The target was glutathione S-transferase from Thamnocephalis sphaerospora.

Target sequence: MTVPKDVLIYMSSYPAHGRYGAICMMLADAGVPYKQRIITHPEWAQVKSEFTTPDRTPYGALPTLKIDGKLYSQFLPIMRYLARRLGHFDGKSIEDAFLVDAVADLTIDWFNELVRDLYLNKDPAVQEKFINELQPRYASALDSYLGQDTSGPYLLGEVLTYTDLFIYTTTQDSPGFLVDKYPNISALVQAVESRSSLTDYLAEFKRRKEQSSATH

Starting minibinder sequence: MEAEIEDIYPGDDGRIYVEVTIDDDGEETEKIFSFSENDYDAIWDIAKLSGDDDDEDDEEAFELVLLSFLLANVNGDDVITSDDVFQYFFRFI

The predicted pose of the binder on its target:
Amino acid sequence: MTVPKDVLIYMSSYPAHGRYGAICMMLADAGVPYKQRIITHPEWAQVKSEFTTPDRTPYGALPTLKIDGKLYSQFLPIMRYLARRLGHFDGKSIEDAFLVDAVADLTIDWFNELVRDLYLNKDPAVQEKFINELQPRYASALDSYLGQDTSGPYLLGEVLTYTDLFIYTTTQDSPGFLVDKYPNISALVQAVESRSSLTDYLAEFKRRKEQSSATH
Amino acid sequence: MEAEIEDIYPGDDGRIYVEVTIDDDGEETEKIFSFSENDYDAIWDIAKLSGDDDDEDDEEAFELVLLSFLLANVNGDDVITSDDVFQYFFRFI
Repeated sequence: MTVPKDVLIYMSSYPAHGRYGAICMMLADAGVPYKQRIITHPEWAQVKSEFTTPDRTPYGALPTLKIDGKLYSQFLPIMRYLARRLGHFDGKSIEDAFLVDAVADLTIDWFNELVRDLYLNKDPAVQEKFINELQPRYASALDSYLGQDTSGPYLLGEVLTYTDLFIYTTTQDSPGFLVDKYPNISALVQAVESRSSLTDYLAEFKRRKEQSSATH
Repeated sequence: MEAEIEDIYPGDDGRIYVEVTIDDDGEETEKIFSFSENDYDAIWDIAKLSGDDDDEDDEEAFELVLLSFLLANVNGDDVITSDDVFQYFFRFI
């Protein structure tokens, strides 16, 4: 286990947690300092080649982290790499790691559909179908997973995992999501927001989101 | 590589057409992309969310984001699909 020292996150400025938010919250909860570089859409066209390396990152995409001069891309692999390097956030057993991984894959399916059907689709019928049919199916499955270990509010009970952080950001990024209908998700949200290690991240996110709303 | 939007207009097929001049080291080319109205409007809305640290008006911010998208798709099909839009913008969320 080695604590990363020179962590730089390449991200955007959208008023959502996104995949970046889950990574930032994990680093903040671990007490790992990190810097952020905001990349705008016009800037991305200029700097994309910096993220496209034939041997490590041939696709050239965000999210990307730079740790000790080396690039890491792909959201869930980044989370898994950090969990393994830090020595927690993915449980202790092969069975724990599988559960954390499997539920993260389900959560990314929800997040992808959220972006596709709400953020990038203006058709009210598509949005309504997502809100009333697809989203409740994802949320009910996640709520059931969270209910399996009653020793605490997280997927593995008392121990926070990277999947708990991604569930948190996905639920908070979903406009109009009725978190109170899902008691185990609601408990996870309250537990994450109660962590003293995340106070600064959450305050900064709230400030960013209020600023975005004021300009629209 | 630099680009400028020359014109944006609705077509008879219900799509939105965007005419672009592209300058690649002094070599100018023109390309016309088309979008469904739904995809065009979605880009408009997401552009307004992404660039608010500047004093730019909404139209100026939109055109910068649209050009950035089009440059990323310059070697692809000029009939833009919802998947093209998702694949580009998803990386920023």

All structures and binding effects described here were inferred by computation, not observed in experiments.

The first variant carried I93M, at the binder's C-terminus. Were it adopted, the target was predicted to be held equally tightly. Ile93 had packed against the target's Tyr14, Phe111 and Val115 and shared a backbone hydrogen bond with its Arg19. Methionine kept all of these except Phe111, which suggested some latitude in the shape of this hydrophobic side chain. The parent sequence, meaning the best design so far, stayed as it was.

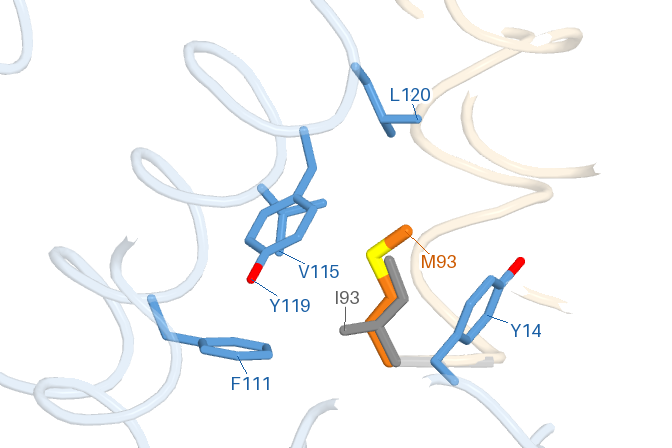
I93M beside the target's Tyr14, Phe111 and Val115, with the old side chain in gray, the new one in orange and target residues in blue. These views use one predicted model apiece and draw its polar contacts as dashes; some don't hold up in repeat predictions, and the text doesn't count them.

What F92H, in binder helix 3, produced was weaker predicted binding. Phe92 had nestled among the target's Ser12, Tyr14, His41, Trp44 and Leu62. Histidine kept the backbone hydrogen bond to Ser12 but packed only against His41 and Trp44, so a smaller, more polar ring probably filled this largely hydrophobic site less well. The binder's Asn38 also lost its hydrogen bonds to the target. Phe92 was retained.

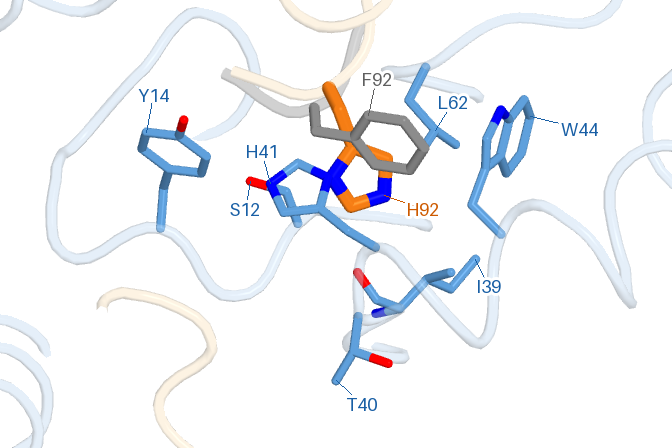
F92H among the target's Ser12, Tyr14, His41, Trp44 and Leu62.

With N38E, in binder helix 1, the modelled association with the target deteriorated. Asn38 had hydrogen-bonded to the target's Asn121 and to the backbone of Lys122 and Asp123, whereas glutamate only grazed this loop. An amide can both donate and accept hydrogen bonds; the longer carboxylate can only accept them and may also have been repelled by Asp123. The mutation was dropped.

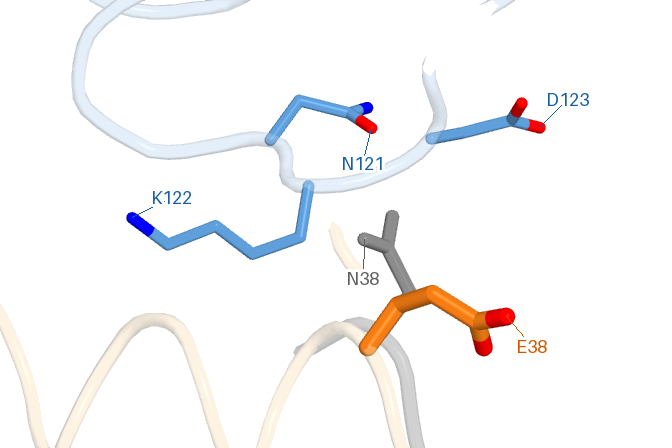
N38E next to the target's Asn121, Lys122 and Asp123.

Should S50H in helix 1 and F90Y in helix 3 be adopted together, the binder was expected to hold the target about as tightly as before. His50 exchanged serine's backbone hydrogen bond to the target's Ser13 for a hydrogen bond and packing with His41. Tyr90 preserved phenylalanine's contacts with the target's Arg19, Phe111, Asn112 and Val115 and added a hydrogen bond to Asn112. The binder's Phe92, however, lost its contact with the target's Tyr14. Gains and losses may have cancelled, and neither mutation was carried forward.

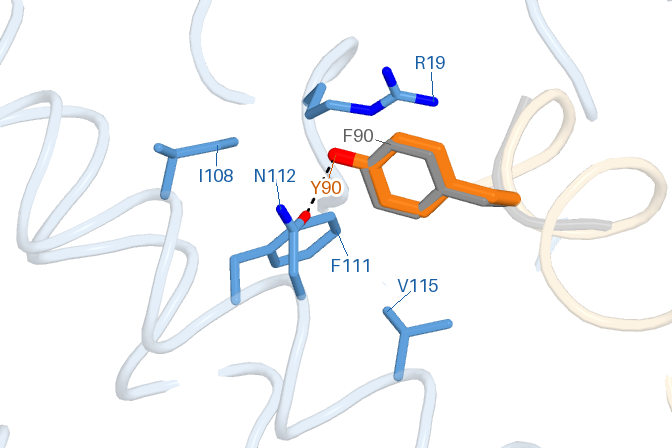
F90Y beside the target's Arg19, Phe111, Asn112 and Val115.

What V85S, in helix 3, brought was a fall in predicted affinity. Valine and serine each made only marginal contact with the target's Leu120, so the direct contacts did not explain it. The binder's Asn38 again lost its hydrogen bonds, hinting that Val85 helped support the binder's own shape. Valine stayed.

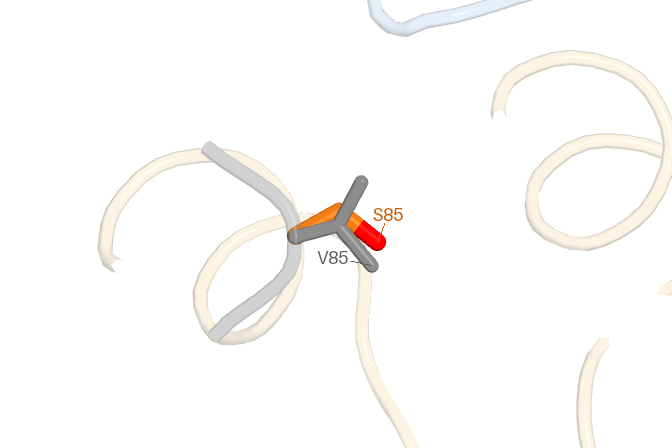
V85S, with no target residue close enough to be drawn.

With D52N, in the loop after binder helix 1, the computed association seemed to hold. Neither aspartate nor asparagine made a lasting contact with the target, so the charge here probably mattered little. The parent sequence was unchanged.

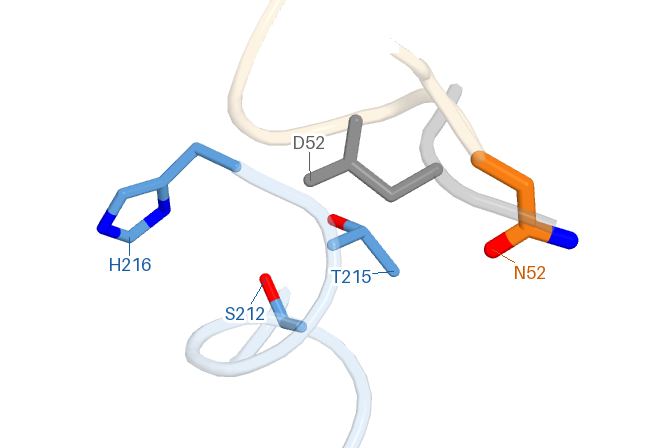
D52N with the target's Ser212, Thr215 and His216.

Were S50Q and F90E both adopted, the target was predicted to be held more weakly. Gln50 gave up the backbone hydrogen bond to the target's Ser13 and formed new hydrogen bonds to Ser12 and His41. Glu90 gained a salt bridge to the target's Arg19 but lost all the packing that the phenyl ring had made against Arg19, Phe111, Asn112 and Val115. The new polar contacts plausibly failed to make up for that ring, although the two mutations were not tested separately. Both were discarded.

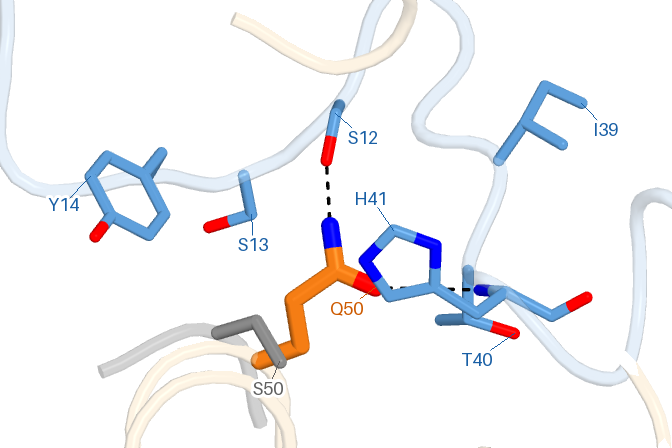
S50Q beside the target's Ser12, Ser13, Tyr14 and His41.

What F86S produced, from its place in helix 3, was weaker modelled binding. Phe86 had lain across the target's Val115, Arg116 and Leu120, while serine scarcely reached the latter two. The binder's Phe90, one turn along, also lost contact with the target's Phe111. A small polar side chain likely left this hydrophobic surface poorly covered, and Phe86 was kept.

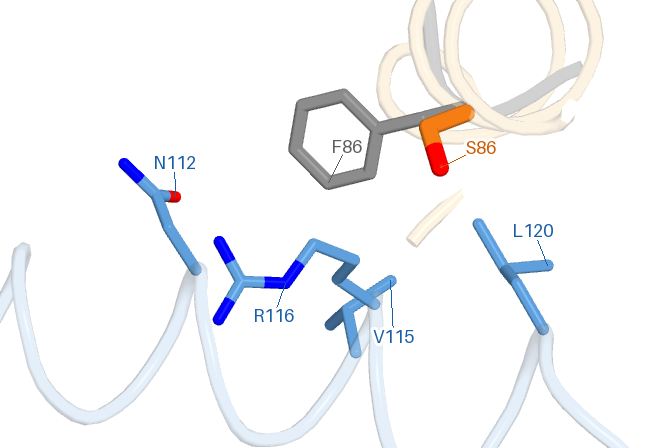
F86S facing the target's Val115, Arg116 and Leu120.

With L49A in helix 1 and F90Y in helix 3, the predicted association improved. Ala49 still packed against the target's Tyr14 and Pro15, as leucine had, and Tyr90 again added a hydrogen bond to Asn112 while keeping the ring's packing. The binder's Ile93 gained the target's Tyr119, although binder residues Ser50 and Phe92 stopped packing on Tyr14. A smaller residue at 49 may have let the binder settle differently. Since F90Y had brought no net gain alongside S50H and neither mutation was tried alone, the credit belonged to the pair. This variant became the parent sequence.

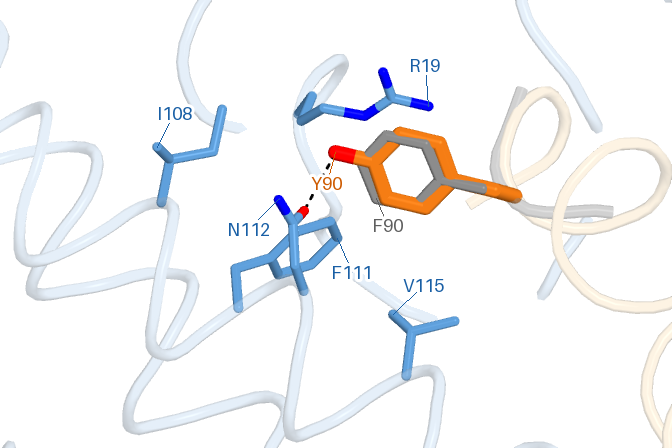
F90Y with the target's Arg19, Ile108, Phe111, Asn112 and Val115.

Should R91Q be added in helix 3, the target was expected to be held more tightly. Like arginine, glutamine packed against the target's Trp44 and made a backbone hydrogen bond to Tyr20. It also packed against the target's Leu62 and hydrogen-bonded to that residue's backbone. A shorter, neutral side chain apparently suited the site better, perhaps also because Arg91 had lain near the target's positively charged Lys48 in the starting design. R91Q joined the parent sequence.

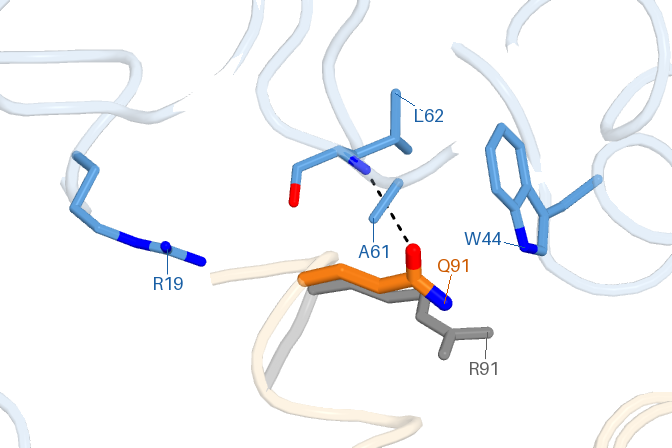
R91Q beside the target's Trp44, Ala61 and Leu62.

What S68A in helix 2 and I93L at the C-terminus produced together was essentially unaltered predicted binding. Ala68 still packed on the target's His41 but lost serine's hydrogen bond to its backbone, while the binder's Tyr88 picked up a hydrogen bond to the same histidine, possibly in compensation. Leu93 kept the target's Tyr14, Val115 and Tyr119 and, like methionine earlier, let go of Phe111. Neither mutation was taken up.

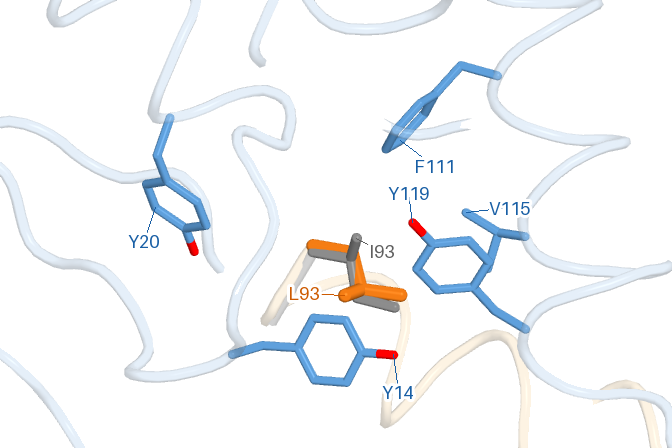
I93L among the target's Tyr14, Phe111, Val115 and Tyr119.

With A42V, in helix 1, the modelled association stayed about the same. Alanine had touched only the target's Leu120, and the bulkier valine also reached Asn121 and Lys122. Elsewhere, the binder's Ile46 lost the target's Tyr14 and its Ile93 lost Phe111, so the extra bulk may have shifted packing more than it added any. Ala42 remained.

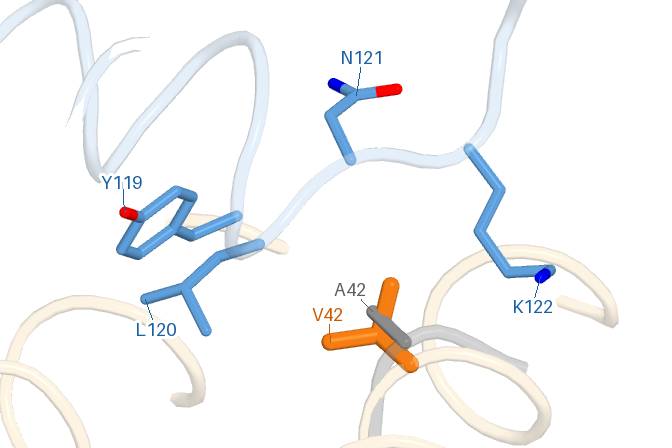
A42V against the target's Leu120, Asn121 and Lys122.

Were K48V adopted in binder helix 1, the target was predicted to be held just as tightly. Both side chains packed against His216, the target's C-terminal residue, and Val48 added a backbone hydrogen bond to it. Chain ends are often mobile, which could explain why that bond counted for little. The binder kept its lysine.

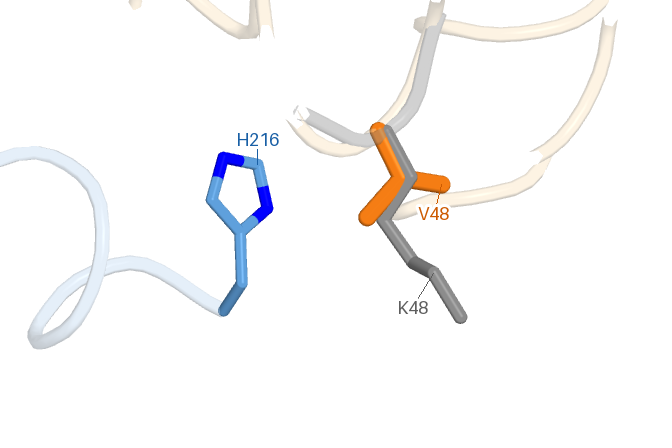
K48V next to the target's His216.

What L64E in helix 2 and F86Y in helix 3 yielded was much the same computed affinity. Glu64 packed against the target's Pro42, which leucine had only brushed. Tyr86 covered the target's Val115, Arg116 and Leu120 as phenylalanine had, with no new hydrogen bond. Set beside F86S, this suggested that the ring was what mattered and that a hydroxyl on it was tolerated. The parent sequence stood.

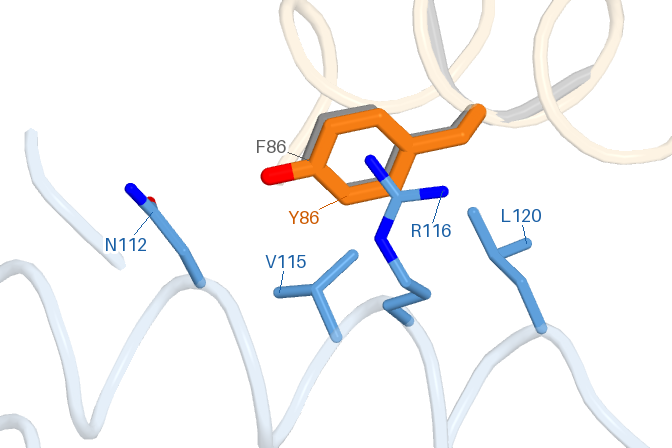
F86Y facing the target's Val115, Arg116 and Leu120.

With A49G in helix 1 and Q91V in helix 3, the predicted association seemed to hold. Glycine largely gave up alanine's packing on the target's Tyr14 and Pro15. Val91 lost the hydrogen bond to the target's Leu62 backbone but still packed against Trp44 and Leu62. The earlier gain from R91Q may therefore have owed more to that packing, or to removing arginine, than to the hydrogen bond, though the accompanying glycine left this uncertain. Neither mutation was kept.

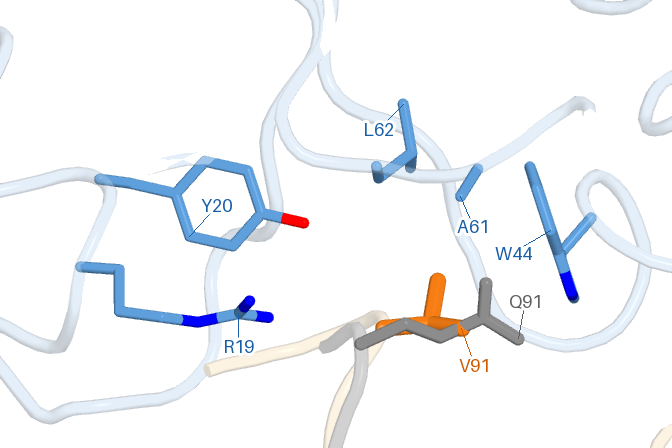
Q91V beside the target's Trp44, Ala61 and Leu62.

Should I46T in helix 1 and L64D in helix 2 be adopted, the hold on the target was expected to be about equal. The smaller Thr46 kept isoleucine's contact with the target's Tyr14 but lost Leu120. Asp64 packed on the target's Pro42, as glutamate had, and the binder's Tyr88 gained packing and a hydrogen bond with the target's His41. These changes may have balanced out, and the parent sequence was retained.

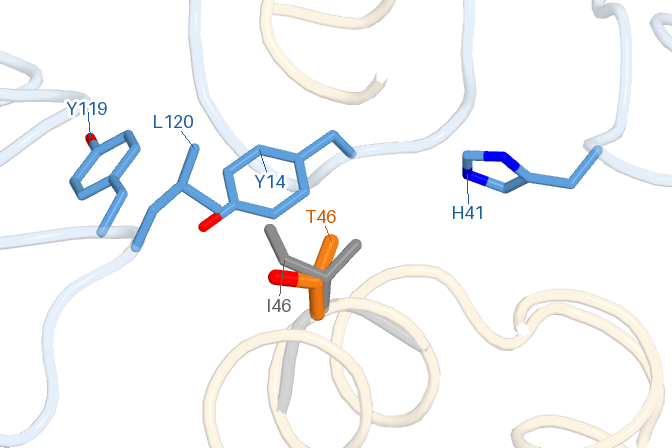
I46T with the target's Tyr14, His41, Tyr119 and Leu120.

The best design overall carried L49A, F90Y and R91Q. Its predicted binding was far better than that of the starting design, and its interface was modelled with confidence.

Final sequence: MEAEIEDIYPGDDGRIYVEVTIDDDGEETEKIFSFSENDYDAIWDIAKASGDDDDEDDEEAFELVLLSFLLANVNGDDVITSDDVFQYFYQFI

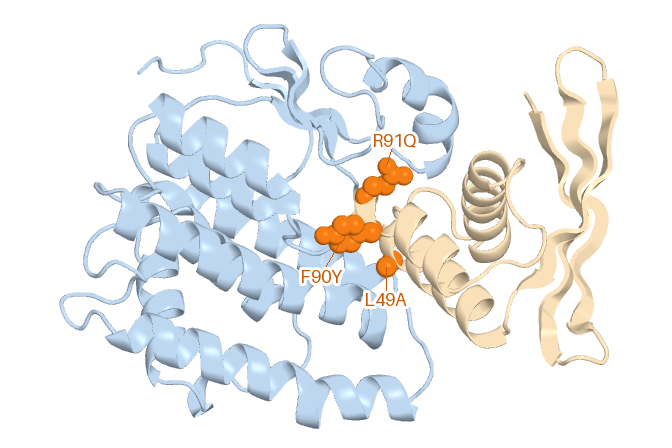
The whole final complex, with the target in pale blue, the binder in pale orange and side chains that differ from the start as orange spheres.

Taken together, the predictions favored an interface carried by large hydrophobic side chains in and just after binder helix 3. They favored an aromatic ring at 86 over the target's Val115, Arg116 and Leu120, another at 90 against Arg19, Phe111 and Asn112, and phenylalanine at 92 among His41, Trp44 and Leu62. Binder position 93 accepted isoleucine, leucine or methionine against the target's Tyr14 and Val115, and position 91 did best with a neutral side chain reaching Trp44 and Leu62. In helix 1, the predictions favored Asn38, hydrogen-bonded to the target's loop from Asn121 to Asp123, and a small residue at 49 in combination with Tyr90.

Binder positions 42, 48, 52 and 64 tolerated the substitutions tried, with no predicted gain. The changes the predictions argued against were serine at 85 or 86, histidine at 92, glutamate at 38, and glutamate at 90 paired with glutamine at 50, where even a new salt bridge and hydrogen bonds did not appear to replace aromatic packing.